The binder covered an acidic surface of a DUF4352 domain-containing protein from Actinomycetes, spanning several strands, a short helix and loops bearing two phenylalanines. Both the structures and the changes in binding described here were computed, not measured.

Target sequence: MESSSPTPSAATTTSEPTPDTANSKGFSEGSKYVWSDDVEVSIVKVKFSKMTKADVEDVDPDGKVGQDLVRFYMRVRNGSTAPLDDVAGEVTVSYGADGEQAEQRFTKDQEFEEFGTIRAGRAKTISETYAIPRKAQGDVTLDFDLDLGTHEVATFSGPVR

Starting binder sequence: GLTMKERLSYLPEEYNEAKRRYIALRKIYRASGEAYEEKIEAREEYKRIRKEFYELLKEAKKR

The two are predicted to dock like this:
């Protein structure tokens, strides 16, 4: 029972020694992270907006009207030979010198989709929106995790505008 | 059952809390191999809440 559990050795968290130049990519057009099995993730678009009264009233009452928002469009392409099943696409966004974690927000103009299954040779793009103060938008880090147990975290960092 | 407005009053924060909890446990697991079962439970709970919340948001947009 415990032995059937995918309790991997600690090695799953030690697979990514980082050189001095870091493997992180910027948010500029064409930047992408490619895993060894030819699966890729890229930030294909970034959209800037402000939280509206309708957003707060109709979809996200924890938001604040006027809050600065950044929407990241993330594309995963499955260049491997097998399907990617149950892709979570876990995203963590942080900003500024102290690495403050951005809160995810929800707006009326979003589509609410999940990656799910991505067949070999196919791609899917979803978006997520985060509250990032305009003054901090020059220093943003986005960590993307397929969360399949076999791929390290992909990091994108730099100015988003 | 709860109304759409009642569910919108708590689901966004519940979603964010579930996501944060799962990410924190995943970091612990990646660093030490500990908390595997807690990580799995948190992932399933986060996915359940996300599905419920995204279904609610899709309905809320139609208004």
């Amino acid at each position: 029972m415990e032995s059937s559990s995918p309790t991997p050795s600690a090695a799953t968290t030690t697979s990514e020694p980082t050189p001095d130049t870091a493997n992180s990519k910027g948010f500029s057009e064409g930047s992408k992270y490619v895993w060894s099995d030819d699966v890729e993730v890229s930030i294909v678009k970034v959209k800037f907006s402000k939280m509206t009264k309708a957003d707060v009233e109709d979809v996200d009452p924890d938001g604040k009207v006027g809050q600065d928002l950044v929407r990241f469009y993330m594309r995963v392409r499955n260049g491997s030979t097998a399907p990617l099943d149950d892709v979570a696409g876990e995203v963590t966004v942080s900003y500024g010198a102290d690495g403050e974690q951005a809160e995810q927000r929800f707006t009326k103009d979003q589509e609410f989709e999940e990656f799910g299954t991505i067949r070999a040779g196919r791609a899917k793009t979803i978006s997520e929106t985060y509250a990032i103060p305009r003054k901090a938008q020059g220093d943003v880090t986005l960590d993307f995790d397929l969360d399949l147990g076999t791929h390290e975290v992909a990091t994108f960092s730099g100015p988003v505008r | 059952g709860l109304t759409m407005k009642e569910r919108l009053s708590y689901l966004p924060e519940e979603y964010n809390e579930a996501k944060r909890r799962y990410i924190a446990l995943r970091k612990i697991y990646r660093a030490s191999g500990e908390a595997y079962e807690e990580k799995i439970e948190a992932r399933e709970e986060y996915k359940r809440i996300r599905k419920e919340f995204y279904e609610l948001l899709k309905e809320a947009k139609k208004r």

The 63-residue binder used two helices. The first brought basic residues to target Glu128 and Asp145, while the second met target Asp86 and laid hydrophobic side chains against target Val59, Phe106 and Phe112. Each trial mutated the current lead, initially this starting design.

## Trial 1: F53W

The predicted outcome of F53W for engagement of the target was a large loss. Phe53, on the second helix, had rested against target Phe106, and the variant could not be placed on the target with confidence. The larger indole may not have fitted there, and the mutation was dropped.

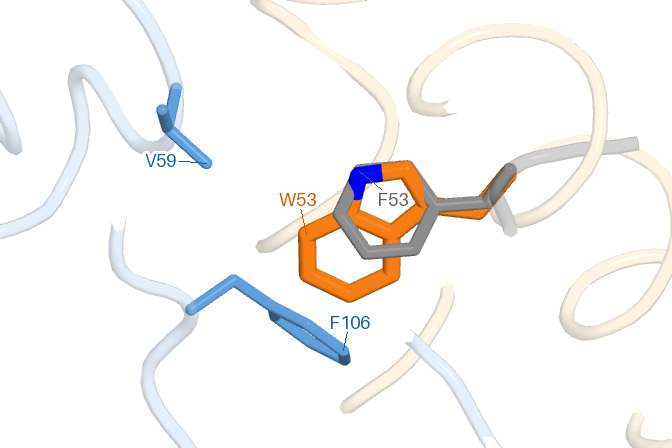
F53W near target Val59 and Phe106, with the old side chain gray, the new one orange and target residues blue. In every panel, a dashed line is a polar contact in that particular model; a bond that most other predictions lack is treated as absent in the text.

## Trial 2: K47G and K58I

Against the current lead, K47G with K58I was predicted to give a much poorer binder. On the second helix, Lys47 had formed a salt bridge with target Asp86, and Lys58 had touched target Phe112. No reliable complex emerged. Glycine removes the charge and tends to destabilize helices, but neither mutation was isolated, and both were discarded.

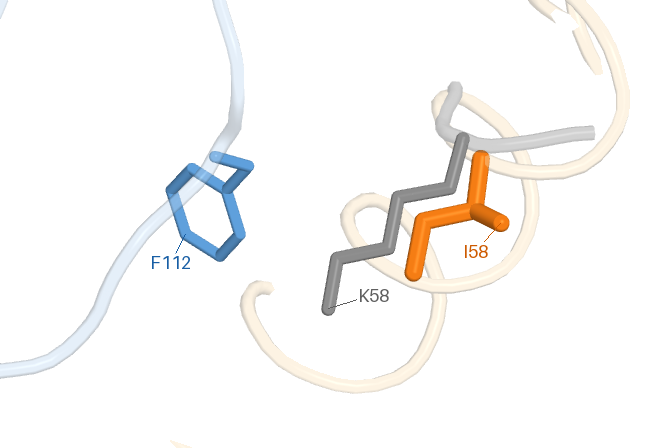
K58I beside target Phe112.

## Trial 3: K19R and R43E

With K19R and R43E in place, modelled binding fell sharply. First-helix Lys19 had bonded to target Val91, Gln104, Glu128 and Tyr130, while second-helix Arg43 had paired with target Asp86 and Asp147. The variant's position was uncertain, and it was set aside. Glutamate probably repelled those aspartates, although the bulkier arginine at 19 may also have contributed.

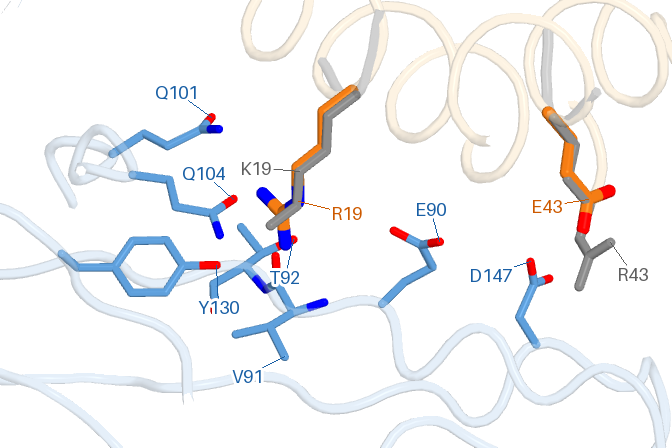
K19R and R43E, overlaid on the earlier design's pose, with target Glu90, Val91, Gln104, Tyr130 and Asp147.

## Trial 4: P12Y and K58E

Taken together, P12Y and K58E appeared to favor predicted binding strongly. First-helix Pro12 had only grazed the target, whereas Tyr12 lay against target Asp62 and Phe106 and hydrogen-bonded to target Arg105. Glu58 kept lysine's contact with target Phe112 and added a hydrogen bond to its backbone.

Elsewhere, binder Ser9, Arg30 and Arg43 gained polar contacts, while binder Tyr15 and Lys19 lost some of their interactions. Replacing proline may have steadied the helix, but the gain could not be assigned to either mutation. This variant became the current lead.

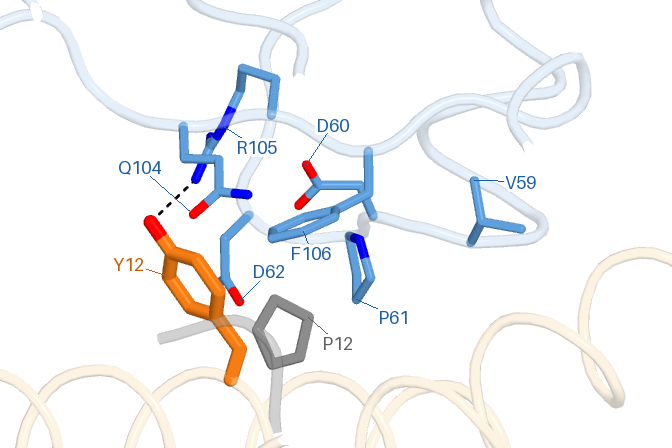
P12Y among target Asp62, Arg105 and Phe106.

## Trial 5: L57W and A60K

Once L57W and A60K were in the sequence, expected affinity was far lower. On the second helix, Leu57 had nestled among target Val59, Phe106 and Phe112, and Ala60 had skimmed target Asp58 and Val59. No dependable arrangement was found, perhaps because one or both larger side chains crowded the patch. Neither was kept.

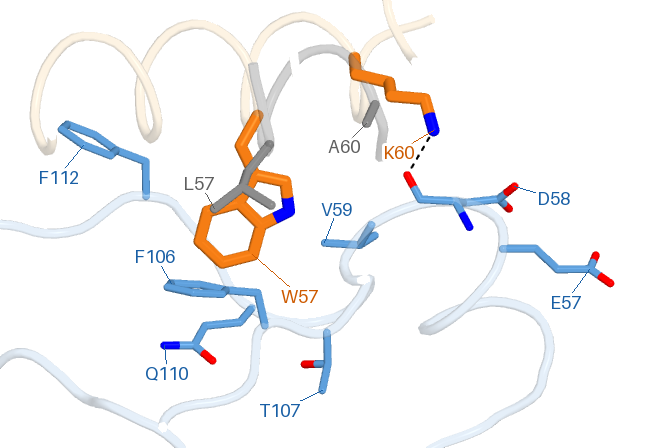
L57W and A60K near target Asp58, Val59, Phe106 and Phe112.

## Trial 6: F53W and L57Y

Combining F53W with L57Y greatly weakened the predicted interaction. Both original residues had touched target Phe106, and the variant had no well-defined placement. Because F53W alone had already disrupted the starting design, this rejected pair revealed little about tyrosine at 57.

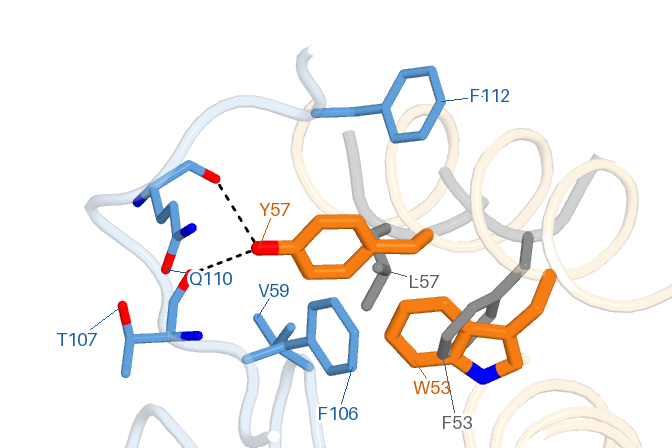
F53W and L57Y around target Val59, Phe106 and Phe112.

## Trial 7: K5R and A60N

The computed outcome of K5R with A60N was a large loss of engagement. First-helix Lys5 had formed a salt bridge with target Glu57, which Arg5 merely brushed. Asn60 reached the backbone of target Asp58, but binder Arg63 lost its bond there, and binder Arg30 lost its salt bridge to target Asp147. These losses may have outweighed the new contacts, and the lead was unchanged.

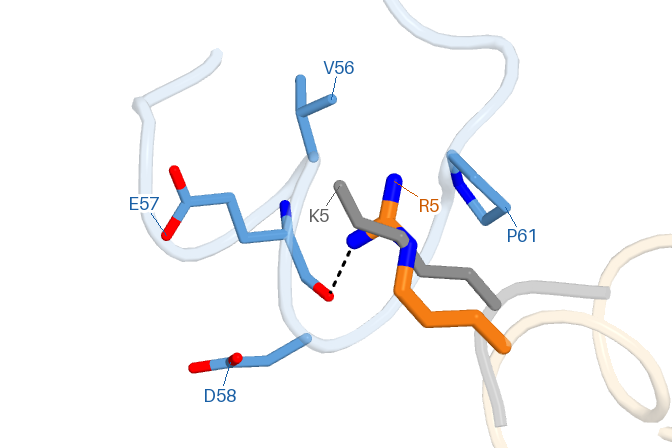
K5R near target Val56, Glu57 and Pro61.

## Trial 8: L57I and K61E

Relative to the current lead, L57I with K61E was predicted to make a far poorer binder. Lys61, late in the second helix, had lain along target Lys108 and Phe112 and bonded to the backbone of target Gln110. The variant lacked a credible bound position and was dropped. Glutamate cannot donate that bond, and isoleucine's branching may have disturbed the neighboring hydrophobic patch.

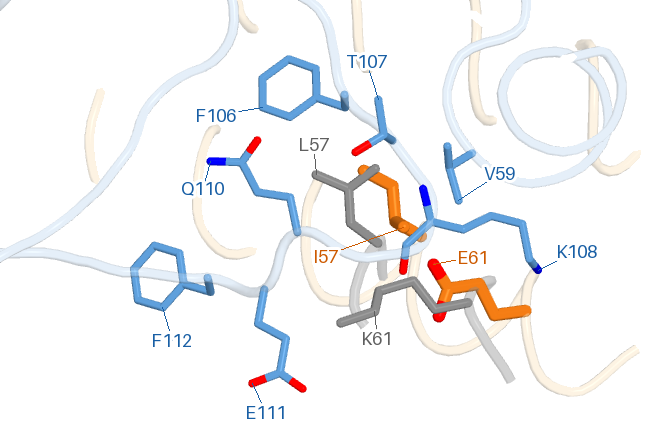
L57I and K61E with target Val59, Phe106, Lys108, Gln110 and Phe112.

## Trial 9: R26K

With R26K in place, predicted binding rose. On the first helix, Arg26 had formed salt bridges with target Asp145 and Asp147. Lys26 kept both and added target Glu90, suggesting that its compact charged tip sat better among the three carboxylates. Although binder Arg30 lost its bridge to target Asp147, this variant became the current lead.

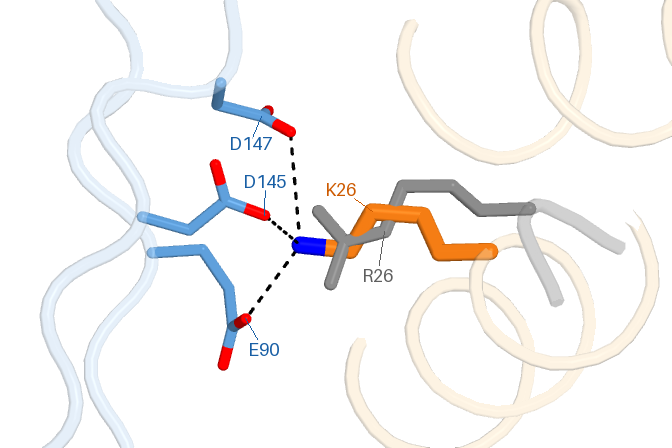
R26K among target Glu90, Asp145 and Asp147.

## Trial 10: K61W and R63W

As a pair, K61W and R63W appeared to disfavor modelled binding strongly. Trp61 touched target Lys108 and bonded to its backbone, but gave up lysine's contacts with target Gln110 and Phe112. Terminal Arg63 had been marginal, and Trp63 made no lasting contact. Binder Glu58 also lost its backbone bond, suggesting a poorer fit along this target loop. Neither mutation was retained.

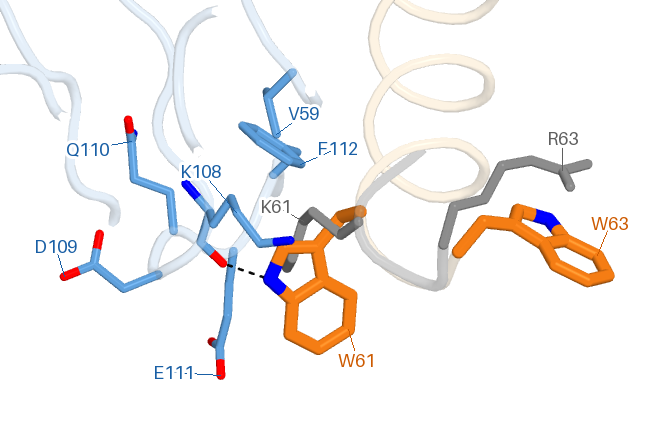
K61W and R63W near target Lys108, Gln110 and Phe112.

## Trial 11: Y29F

Once Y29F was introduced, expected affinity was essentially unchanged. Neither ring at this first-helix position engaged the target consistently, so the hydroxyl probably contributed little. Tyr29 was kept.

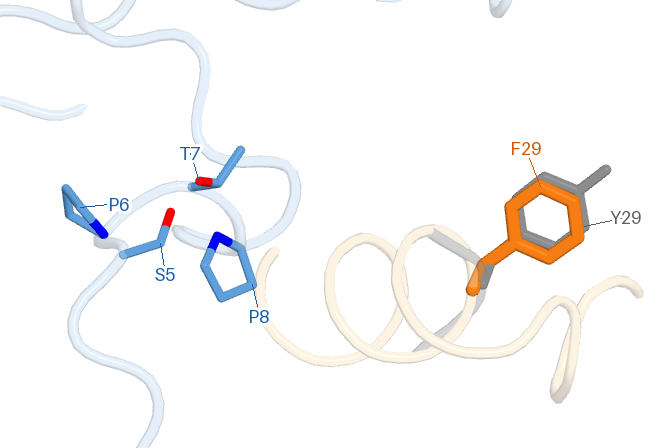
Y29F with target Ser5, Pro6, Thr7 and Pro8.

## Trial 12: L8Q

L8Q weakened the predicted interaction with the target. First-helix Leu8 had leaned on target Val59 and Pro61. Gln8 still touched the proline, but traded the valine packing for hydrogen bonds to the backbone of target Asp58 and Val59. These apparently did not repay the lost hydrophobic contact, and leucine stayed.

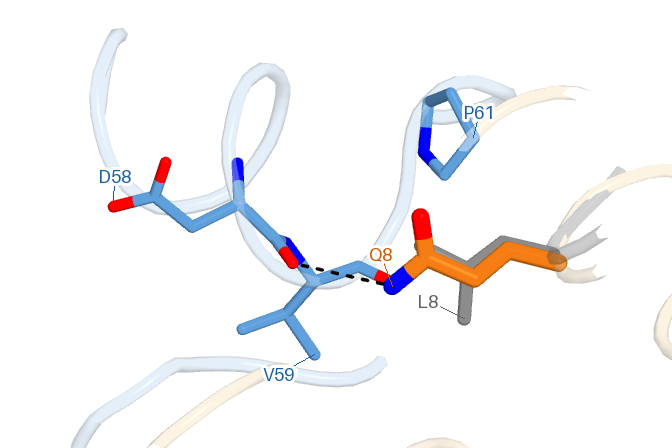
L8Q beside target Asp58, Val59 and Pro61.

## Trial 13: Y36R

The predicted outcome of Y36R was no appreciable change in engagement. Neither residue at this second-helix position held a contact with the target, so the added charge presumably lacked a partner. The mutation was not adopted.

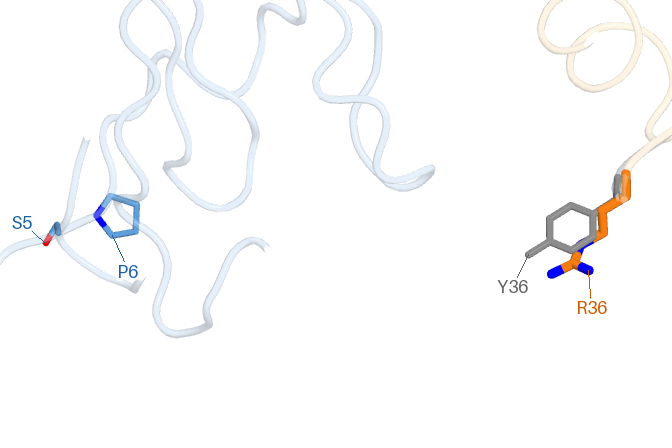
Y36R with target Ser5 and Pro6.

## Trial 14: K19E and E58D

Compared with the current lead, K19E with E58D was predicted to yield a much poorer binder. Lys19 had lain against target Glu90 and bonded to the backbone of target Val91, whereas Glu19 put a negative charge beside that glutamate. The shorter Asp58 scarcely reached target Phe112. Repulsion was a plausible cause, though it was not isolated, and both mutations were discarded.

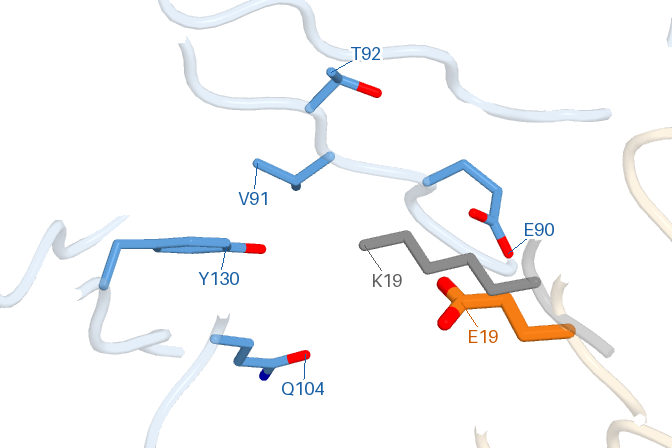
K19E near target Glu90, Val91 and Gln104.

## Trial 15: Y54N and L57F

With Y54N and L57F in place, computed binding fell steeply. Second-helix Tyr54 had covered target Phe112 and Glu113, while Asn54 touched only the former. Phe57 retained target Val59 and Phe106 and reached target Thr107 and Gln110, but lost target Phe112, as did binder Lys61. Thinner coverage of that ring may explain the decline. The lead stood.

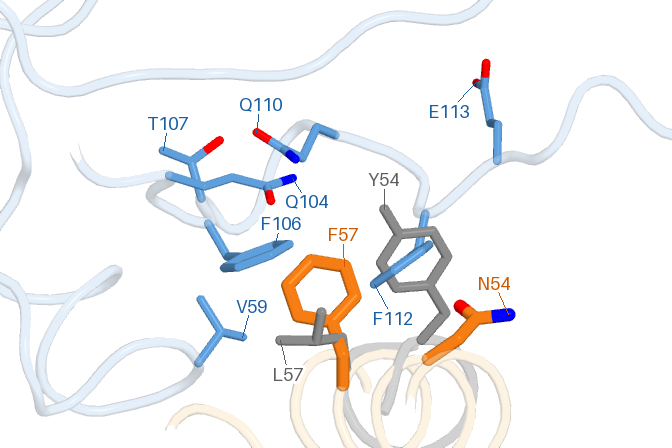
Y54N and L57F around target Val59, Phe106, Phe112 and Glu113.

## Trial 16: Y12F

Taken on its own, Y12F appeared neutral for predicted binding. Phe12 still met target Asp62 and Phe106 and touched target Glu103, but no longer engaged target Arg105. Tyrosine's hydrogen bond therefore seemed dispensable, although Tyr12 remained in the lead.

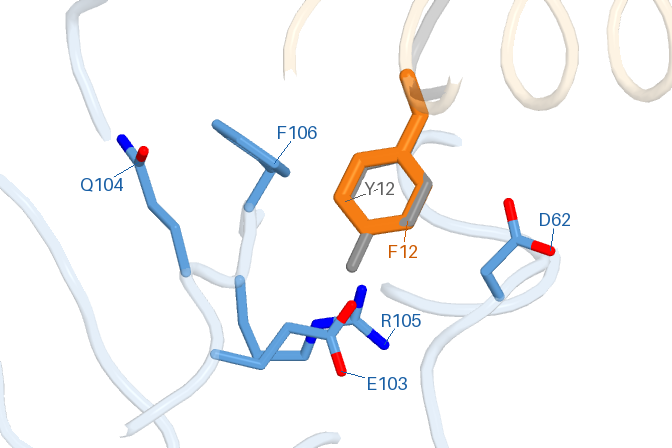
Y12F among target Asp62, Glu103, Arg105 and Phe106.

## Trial 17: Y12G and I40E

Once Y12G and I40E were in the sequence, expected affinity was about the same. Gly12 lost all of tyrosine's contacts, and second-helix position 40 had no stable partner before or after. Binder Lys19 gained a bond to target Tyr130, while binder Lys26 lost its bridge to target Asp147. The contacts did not explain this tolerance, which cast doubt on the ring's importance. Neither mutation was carried forward.

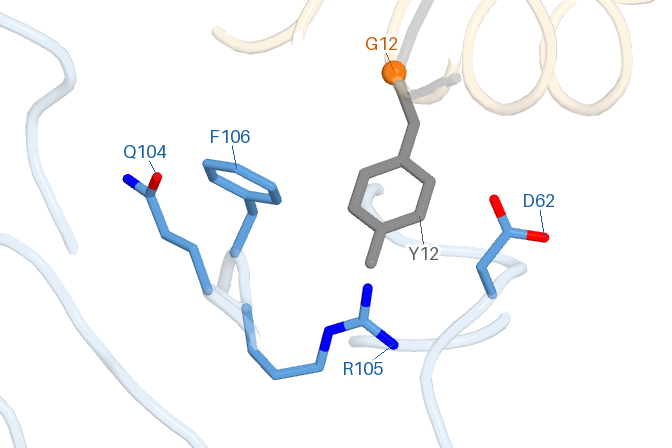
Y12G near target Asp62, Arg105 and Phe106.

## Trial 18: E58F

E58F left the predicted interaction much as it was. Phe58 made only glancing contact with target Phe112 and lost glutamate's backbone bond, suggesting that this bond was not essential. Glu58 was retained.

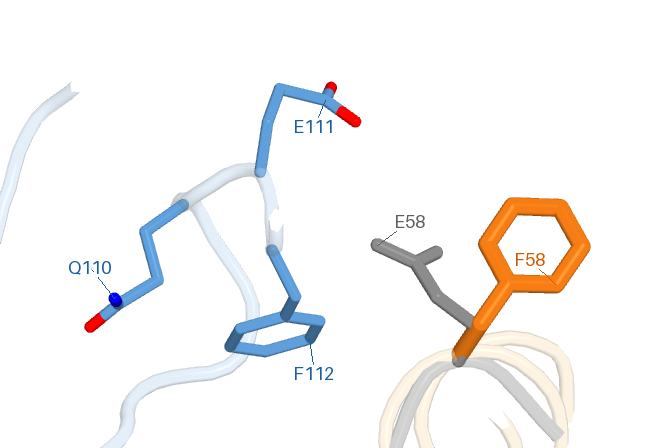
E58F beside target Gln110, Glu111 and Phe112.

## The final design and the target's preferences

The best design carried P12Y, R26K and K58E, and was predicted to bind far better than the starting design, with a confidently modelled interface.

Final binder sequence: GLTMKERLSYLYEEYNEAKRRYIALKKIYRASGEAYEEKIEAREEYKRIRKEFYELLEEAKKR

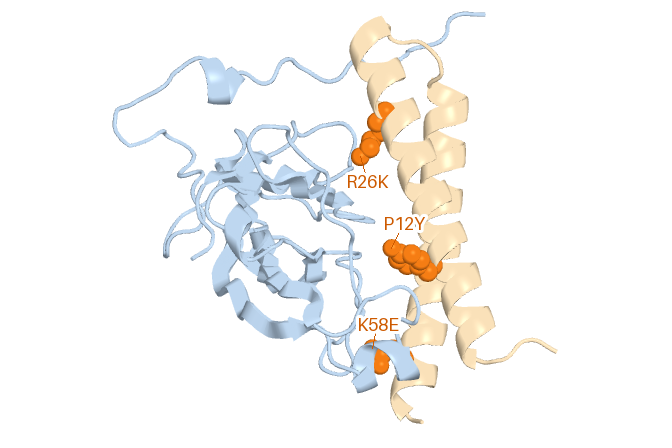
The whole final complex, with the target pale blue, the binder pale orange and side chains differing from the start as orange spheres.

The predictions favored positive charge against the target's acidic residues: binder Lys26 among target Glu90, Asp145 and Asp147, supported by binder Lys19, Arg30, Arg43 and Lys47. Lysine outperformed arginine at 26, and pairs that included glutamate at 19 or 43 fared badly.

They also favored closely fitting side chains over target Val59, Phe106 and Phe112, supplied by binder Leu8, Phe53, Tyr54 and Leu57, with Lys61 alongside. Every replacement at 57 or 61 accompanied a large loss, though always with a second mutation. Binder positions 12 and 58 improved the design together, yet neither tyrosine nor glutamate seemed required, and positions 29, 36 and 40 tolerated the changes tried. The clearest choices to avoid, on these predictions, were tryptophan at 53, polar glutamine at 8 and, less certainly, negative charge facing the target's carboxylates.